User: The target is the CRIM domain of Schizosaccharomyces pombe Sin1: TSALRALLEHKENSSQNGPLAENFATFSGHAESNALRLNIYFPSSESPSKPLFVELRKNVLVSEAIGYILLQYVNQQLVPPIEDEAQNPNYWNLRIVEDDGELDEDFPALDRVGPLSKFGFDAFALVKATPAQIKENQ
The starting binder is a nanobody: QVQLVESGGGLVQPGGSLRLSCAASGFKFKYALMTWVRQAPGKGPEWIADISGSGKTRRDDSTKGRFTISRDNAKNTLYLQMTSLKPEDTALYYCTADVISPSYSGSLEEYRGPGTQVTVSS

Predicted complex (target, then binder):
């Protein structure tokens, strides 16, 4: 139990003090009345039809939102855990979803420099980028 | 091919009401963020309100309680209901649409209509 407790504390401390938290926690909209309030689906998770509710600052870019969403995935300990290398926004894209959380194949991944609020959706999916997309995202 | 055409403007007395319409064509209306903007002569554009495809609205505090944005996705039409109009509401009112490009970049393309004049005067 001691070793388990230490592991949990280390994981939480790394998440809170790690690169994701340092770079992206600032985009939280939790205390803002005009926050973007979104449901995010994770097709690569063990519960792909179950969204995570997130609140983001109104003026975030897609790229900034991706980092914050990754932080929430890690902090909420969703499964499977994302490996350290993939805890990098460039390994992921946001996509439009249908009402049931399935990807809307009519739309490509969102432009990362676009302001998220202007896409006009209340839900998105965080999807793994292909190797070519990872290179393009950098 | 994208078209946005506003209507419903005109001359109205202070305290009066108007309902503006914005008829849209040439894109998938229900997937676009629709926005009302106004611009008085000699001033910059002023964002009023926007509404998502699902009907979620955001609006500026300065017109809170007097202006209501809505949309009818079956008719491809955006609306702005204005009440308790004041002389300072005099402006050209136009709609914009932020549309996800069908191109491969997933970028936004913004379209705007020519506007409809609202004049509030005794």
């Amino acid at each position: 139990t001691s070793a388990l407790r230490a592991l949990l504390e280390h994981k939480e401390n790394s998440s809170q003090n790690g690169p994701l938290a340092e770079n992206f926690a600032t985009f939280s909209g939790h205390a803002e009345s005009n926050a973007l309030r979104l449901n995010i689906y994770f097709p690569s998770s063990e519960s792909p039809s179950k969204p995570l509710f997130v609140e983001l600052r109104k003026n975030v870019l897609v790229s900034e939102a991706i980092g914050y969403i990754l932080l929430q995935y890690v902090n909420q300990q969703l499964v499977p855990p994302i490996e350290d290398e993939a805890q990098n926004p460039n390994y992921w894209n946001l996509r439009i979803v249908e009402d049931d959380g399935e990807l809307d194949e009519d739309f490509p991944a969102l432009d990362r420099v676009g302001p998220l609020s202007k896409f006009g959706f209340d839900a998105f999916a965080l999807v793994k980028a292909t190797p070519a997309q990872i290179k393009e995202n950098q | 091919q994208v078209q946005l055409v506003e209507s419903g403007g005109g001359l109205v007395q202070p305290g009066g009401s108007l309902r503006l319409s914005c008829a849209a064509s040439g894109f998938k209306f229900k997937y676009a963020l629709m926005t009302w903007v106004r611009q008085a002569p000699g001033k910059g554009p002023e964002w009023i309100a926007d509404i998502s495809g699902s009907g979620k609205t955001r609006r500026d505090d300065s017109t809170k309680g007097r202006f209501t944005i809505s949309r009818d996705n079956a008719k491809n039409t955006l609306y702005l209901q204005m009440t308790s109009l004041k002389p300072e509401d005099t402006a050209l009112y136009y709609c914009t649409a932020d549309v996800i490009s069908p191109s491969y970049s997933g970028s936004l393309e913004e379209y705007r209509g020519p506007g409809t004049q609202v004049t509030v005067s005794s």
Where do they meet?

Expert: With each chain numbered sequentially, the nanobody's loops cover target Ile96, Phe107, Phe119 and Phe121, a hydrophobic patch bordered by Lys118 and several aspartates. All structures and binding changes here are computed, not measured.

User: Does changing binder aspartate 98 to alanine and isoleucine 100 to valine make it less effective?

Expert: No, it should be equally effective, so the start remains the working design. In CDR3, Ala98 only grazes target Lys118, while Val100 keeps target Phe107 and Phe119 but loses Ile96 and Phe121. A new backbone hydrogen bond from binder Ser105 to target Asp111 may compensate.

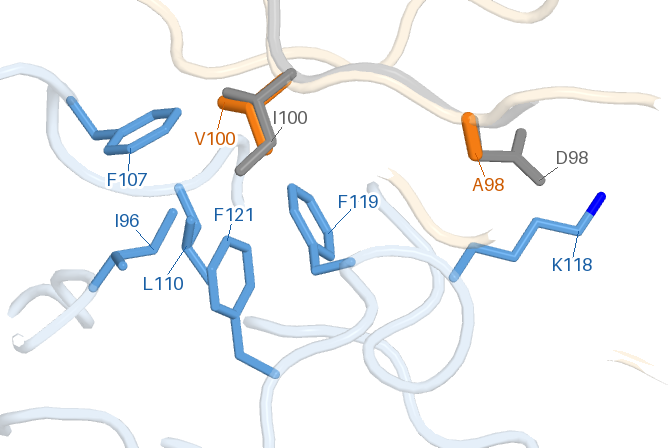
Aspartate 98 to alanine and isoleucine 100 to valine (old gray, new orange) near target Phe107, Lys118 and Phe119 (blue). In every panel, a dashed line is a polar contact in that particular model; the text follows the consensus of the predictions, so the two can differ.

User: Would it bind better or worse after leucine 33 to isoleucine?

Expert: Far worse, by prediction. Leu33 in CDR1 rests against target Lys118 and Gly120, and the variant cannot be placed reliably. Branching nearer the backbone may fit poorly here.

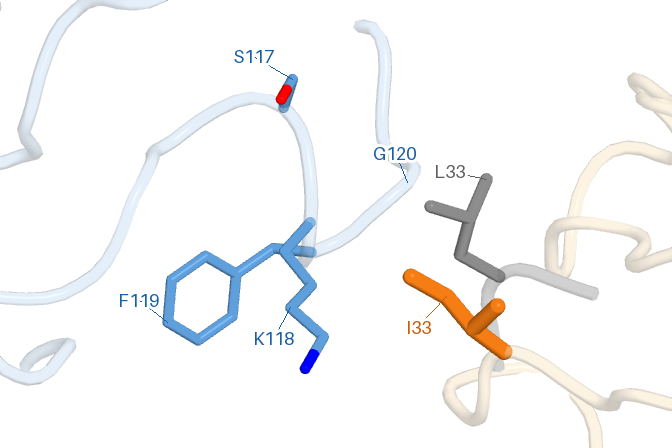
Leucine 33 to isoleucine, near target Lys118 and Gly120.

User: With tyrosine 31 to methionine and serine 107 to arginine, does binding match, exceed or fall short of the working design's?

Expert: It is predicted to match, and neither is kept. Met31 preserves tyrosine's packing against target Phe107 and Phe121. Arg107 turns a contact with target Asp111 into a salt bridge, without net benefit for the pair.

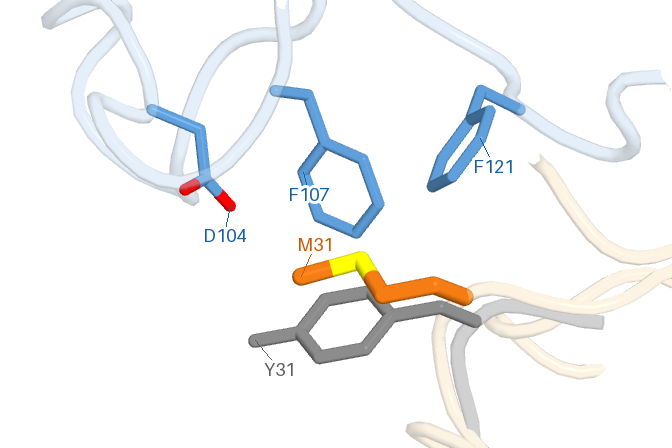
Tyrosine 31 to methionine, near target Phe107 and Phe121.

User: Tyrosine 31 to leucine, arginine 58 to asparagine and aspartate 98 to glutamate would impair recognition. True?

Expert: True, in the model. Leu31 still meets target Phe107 and Phe121, and Glu98 pairs with target Lys118, but Asn58 loses arginine's hydrogen bond to the target's Ser117 backbone. No single substitution can be blamed.

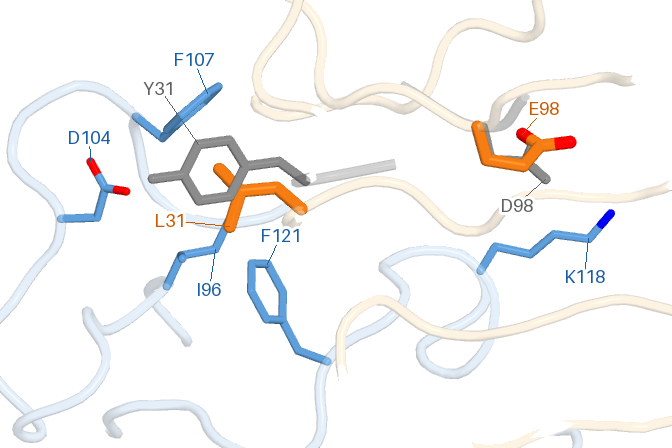
Tyrosine 31 to leucine and aspartate 98 to glutamate, near target Phe107, Lys118 and Phe121.

User: Would leucine 108 to tyrosine hurt how the binder sticks?

Expert: Yes, it's predicted to hurt badly. Leu108 lies against target Lys118 and Phe119. With tyrosine no dependable complex emerges, perhaps because the larger, polar-tipped ring does not fit.

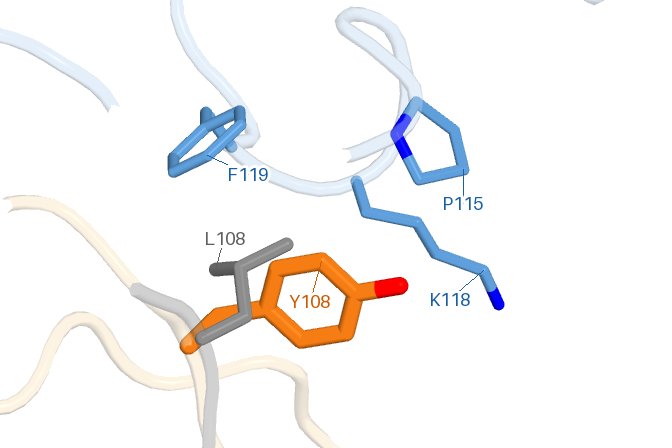
Leucine 108 to tyrosine, near target Lys118 and Phe119.

User: Would tyrosine 31 to asparagine, arginine 58 to serine and glycine 106 to isoleucine raise or lower binding?

Expert: They are expected to lower it. Ile106 reaches the hydrophobic patch, and Ser58 hydrogen-bonds to target Lys58 instead of Ser117. However, Asn31 loses target Phe107, binder Ile100 loses target Phe107 and Phe119, and binder Lys28 loses its salt bridge. The new packing may displace the old.

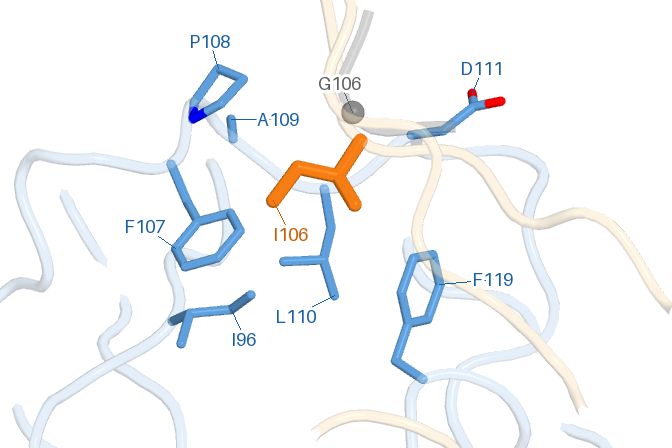
Glycine 106 to isoleucine, near target Ile96, Phe107 and Phe119.

User: Do arginine 58 to aspartate and tyrosine 104 to glycine make the binder less effective?

Expert: No, it is predicted to be more effective, and this becomes the working design. Asp58 in CDR2 trades the bond to target Ser117 for a salt bridge with target Lys58, replacing a like charge with an opposite one. Binder position 104 only brushes target Pro108 either way.

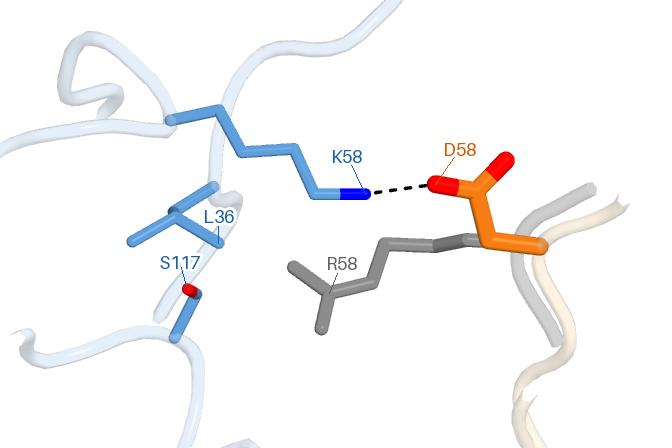
Arginine 58 to aspartate, near target Lys58 and Ser117.

User: Would it bind better or worse after reverting glycine 104 to tyrosine?

Expert: Worse, the model suggests, so Gly104 itself contributes and stays. Both residues hardly reach target Pro108, leaving direct contacts uninformative. Binder Tyr31 loses a hydrogen bond to target Asp104, and glycine may permit a more suitable loop shape.

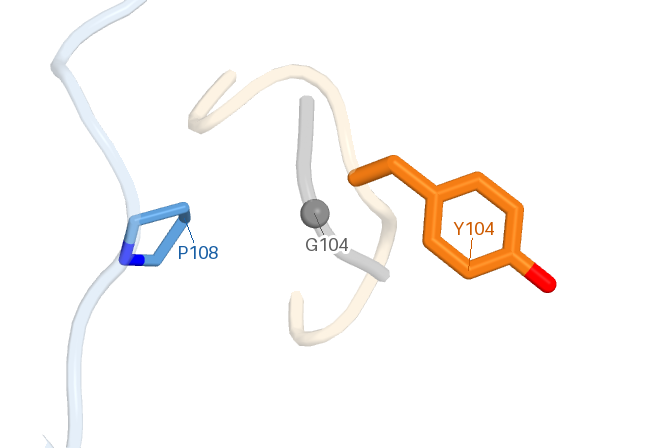
Glycine 104 to tyrosine, near target Pro108.

User: Does the aspartate 98 to glutamine design retain, exceed or fall short of current binding?

Expert: It retains the predicted binding and is not adopted. Both side chains merely skim target Lys118, so the charge seems dispensable.

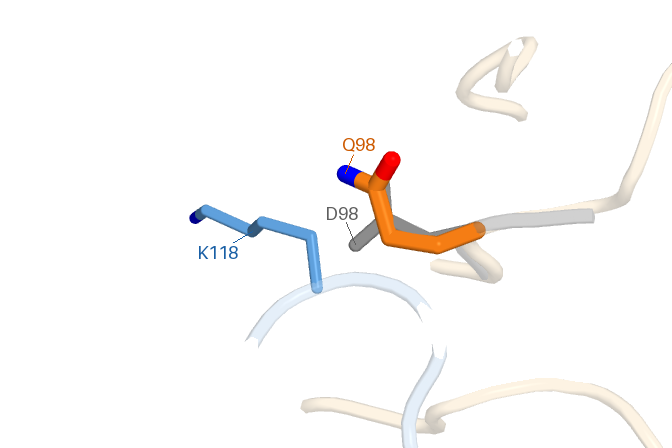
Aspartate 98 to glutamine, near target Lys118.

User: Serine 52 to asparagine would impair recognition. True?

Expert: Not true; modelled recognition improves, and Asn52 is kept. It still sits against target Gly120, while its longer amide side chain adds a hydrogen bond to target Asp122, a plausible source of the gain.

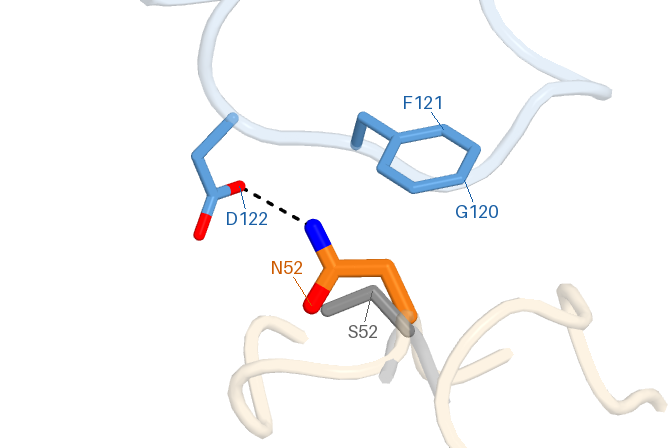
Serine 52 to asparagine, near target Gly120 and Asp122.

User: Would aspartate 98 to leucine, isoleucine 100 to valine and serine 105 to threonine hurt?

Expert: No, they're predicted to help, and all are carried forward. Leu98 keeps contact with target Lys118 without the salt bridge, Val100 holds target Ile96, Phe107 and Phe119 but releases Phe121, and Thr105 stays peripheral. Binder Lys28 gains a salt bridge to target Asp104 and more packing. The credit belongs to the combination.

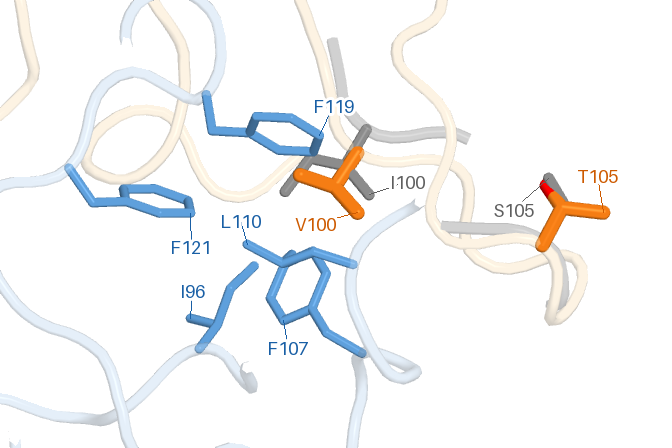
Isoleucine 100 to valine and serine 105 to threonine, near target Phe107, Leu110 and Phe119.

User: Would glycine 53 to lysine, glycine 106 to phenylalanine and leucine 108 to phenylalanine raise or lower binding?

Expert: Lower it sharply, by prediction, leaving no credible bound arrangement. Binder Gly53 and Gly106 make backbone hydrogen bonds to target Gly120 and Asp111 respectively, and binder Leu108 meets target Lys118 and Phe119. Bulk at any of these close approaches could prevent seating.

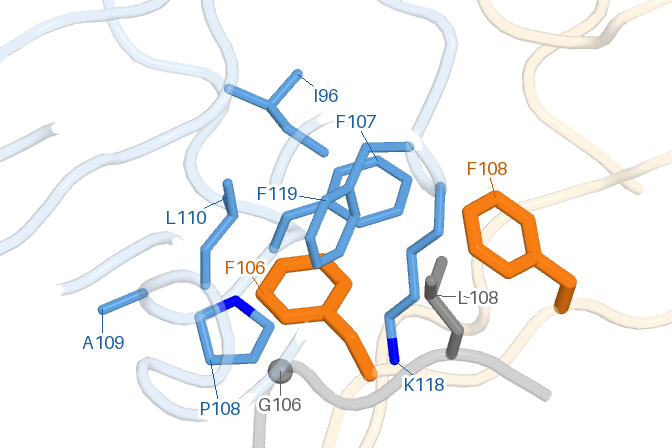
Glycine 106 and leucine 108 to phenylalanine, near target Phe107, Lys118 and Phe119.

User: Does proline 102 to arginine render the binder less effective?

Expert: No, slightly more effective in the model, so it joins the working design. Proline scarcely reaches target Asp106 and Pro108, whereas arginine's long side chain lies against target Phe107, probably extending coverage of the patch.

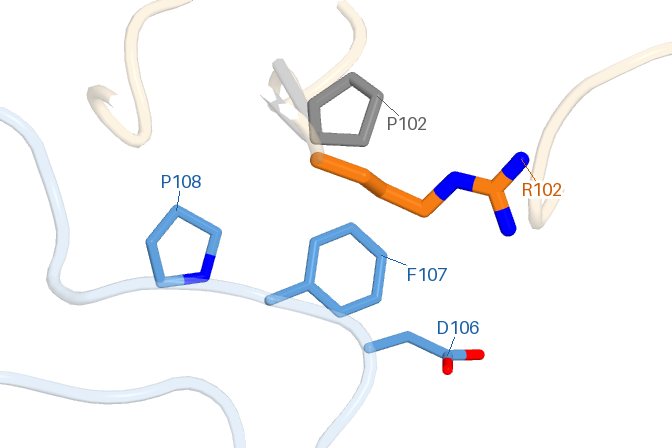
Proline 102 to arginine, near target Asp106, Phe107 and Pro108.

User: Is binding better or worse after leucine 98 to tryptophan?

Expert: Neither; it is expected to be similar, so Leu98 stays. Both lean on target Lys118. Elsewhere, changes may cancel: binder Arg102 gains a salt bridge to target Asp106 as binder Lys28 loses one to target Asp104.

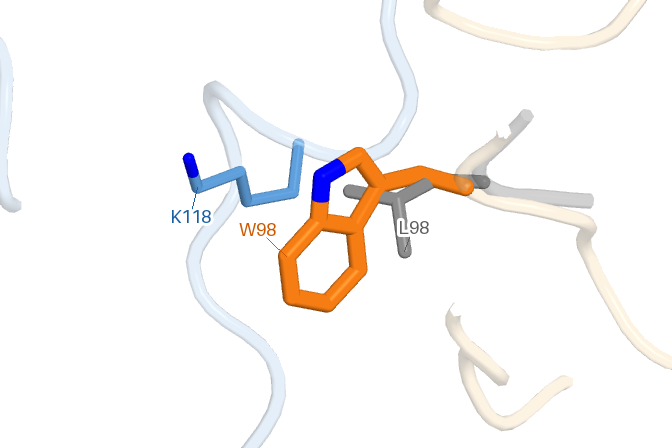
Leucine 98 to tryptophan, near target Lys118.

User: Does threonine 105 to phenylalanine match, exceed or fall short of the working design?

Expert: Its computed binding falls short. Threonine makes only glancing contacts, while Phe105 gains a backbone hydrogen bond to target Asp111. Binder Tyr31 loses its bond to the target's Val97 backbone, but the contacts offer no clear explanation.

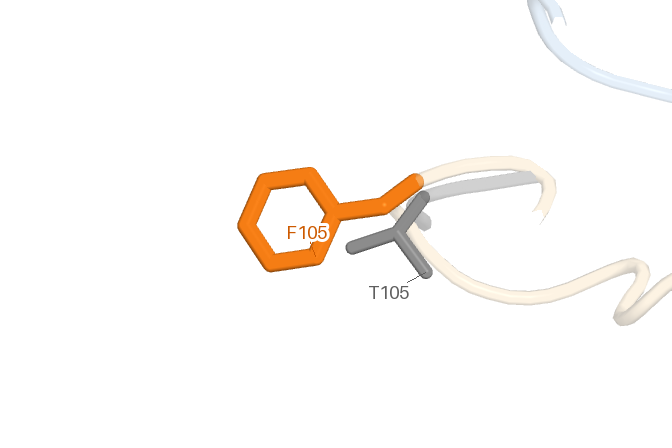
Threonine 105 to phenylalanine, with no target residue close enough to draw.

User: Lysine 28 to tyrosine would impair recognition. True?

Expert: True, as modelled, so Lys28 stays. Tyr28 still contacts target Asp106 and Phe107, but one hydrogen bond replaces salt bridges to target Asp104 and Asp106. This acidic loop appears to prefer a positive partner.

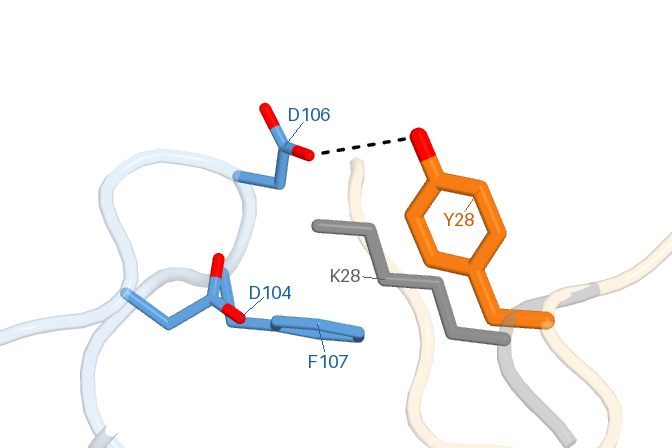
Lysine 28 to tyrosine, near target Asp104, Asp106 and Phe107.

User: Which design is best overall?

Expert: The working design, predicted to bind far better than the start, carries Asn52, Asp58, Leu98, Val100, Arg102, Gly104 and Thr105: QVQLVESGGGLVQPGGSLRLSCAASGFKFKYALMTWVRQAPGKGPEWIADINGSGKTDRDDSTKGRFTISRDNAKNTLYLQMTSLKPEDTALYYCTALVVSRSGTGSLEEYRGPGTQVTVSS

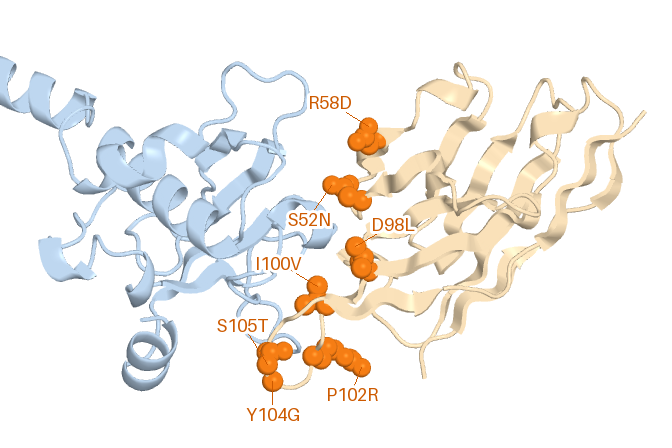
The final complex, with the target pale blue, the binder pale orange and substituted side chains as orange spheres.

User: What does this target want from a binder?

Expert: The predictions favor a hydrophobic center ringed by complementary polar groups. Binder Tyr31 and Val100 cover the target's phenylalanine patch, with binder Arg102 alongside, while binder Leu33 and Leu108 lie against target Lys118. Around them, the favored pairings are positive Lys28 with target Asp104 and Asp106, negative Asp58 with target Lys58, and polar CDR2 residues near target Asp122. In the final complex, binder Ser54 and Lys56 bond to that aspartate, though Asn52 no longer does.

On the binder, glycine is favored over tyrosine at 104, and position 98 tolerates varied side chains. The predictions discourage isoleucine at 33 and aromatic rings at 28, 105 and 108. Enlarging the backbone-bonding Gly53 or Gly106 also looks risky, although that evidence comes only from combined substitutions.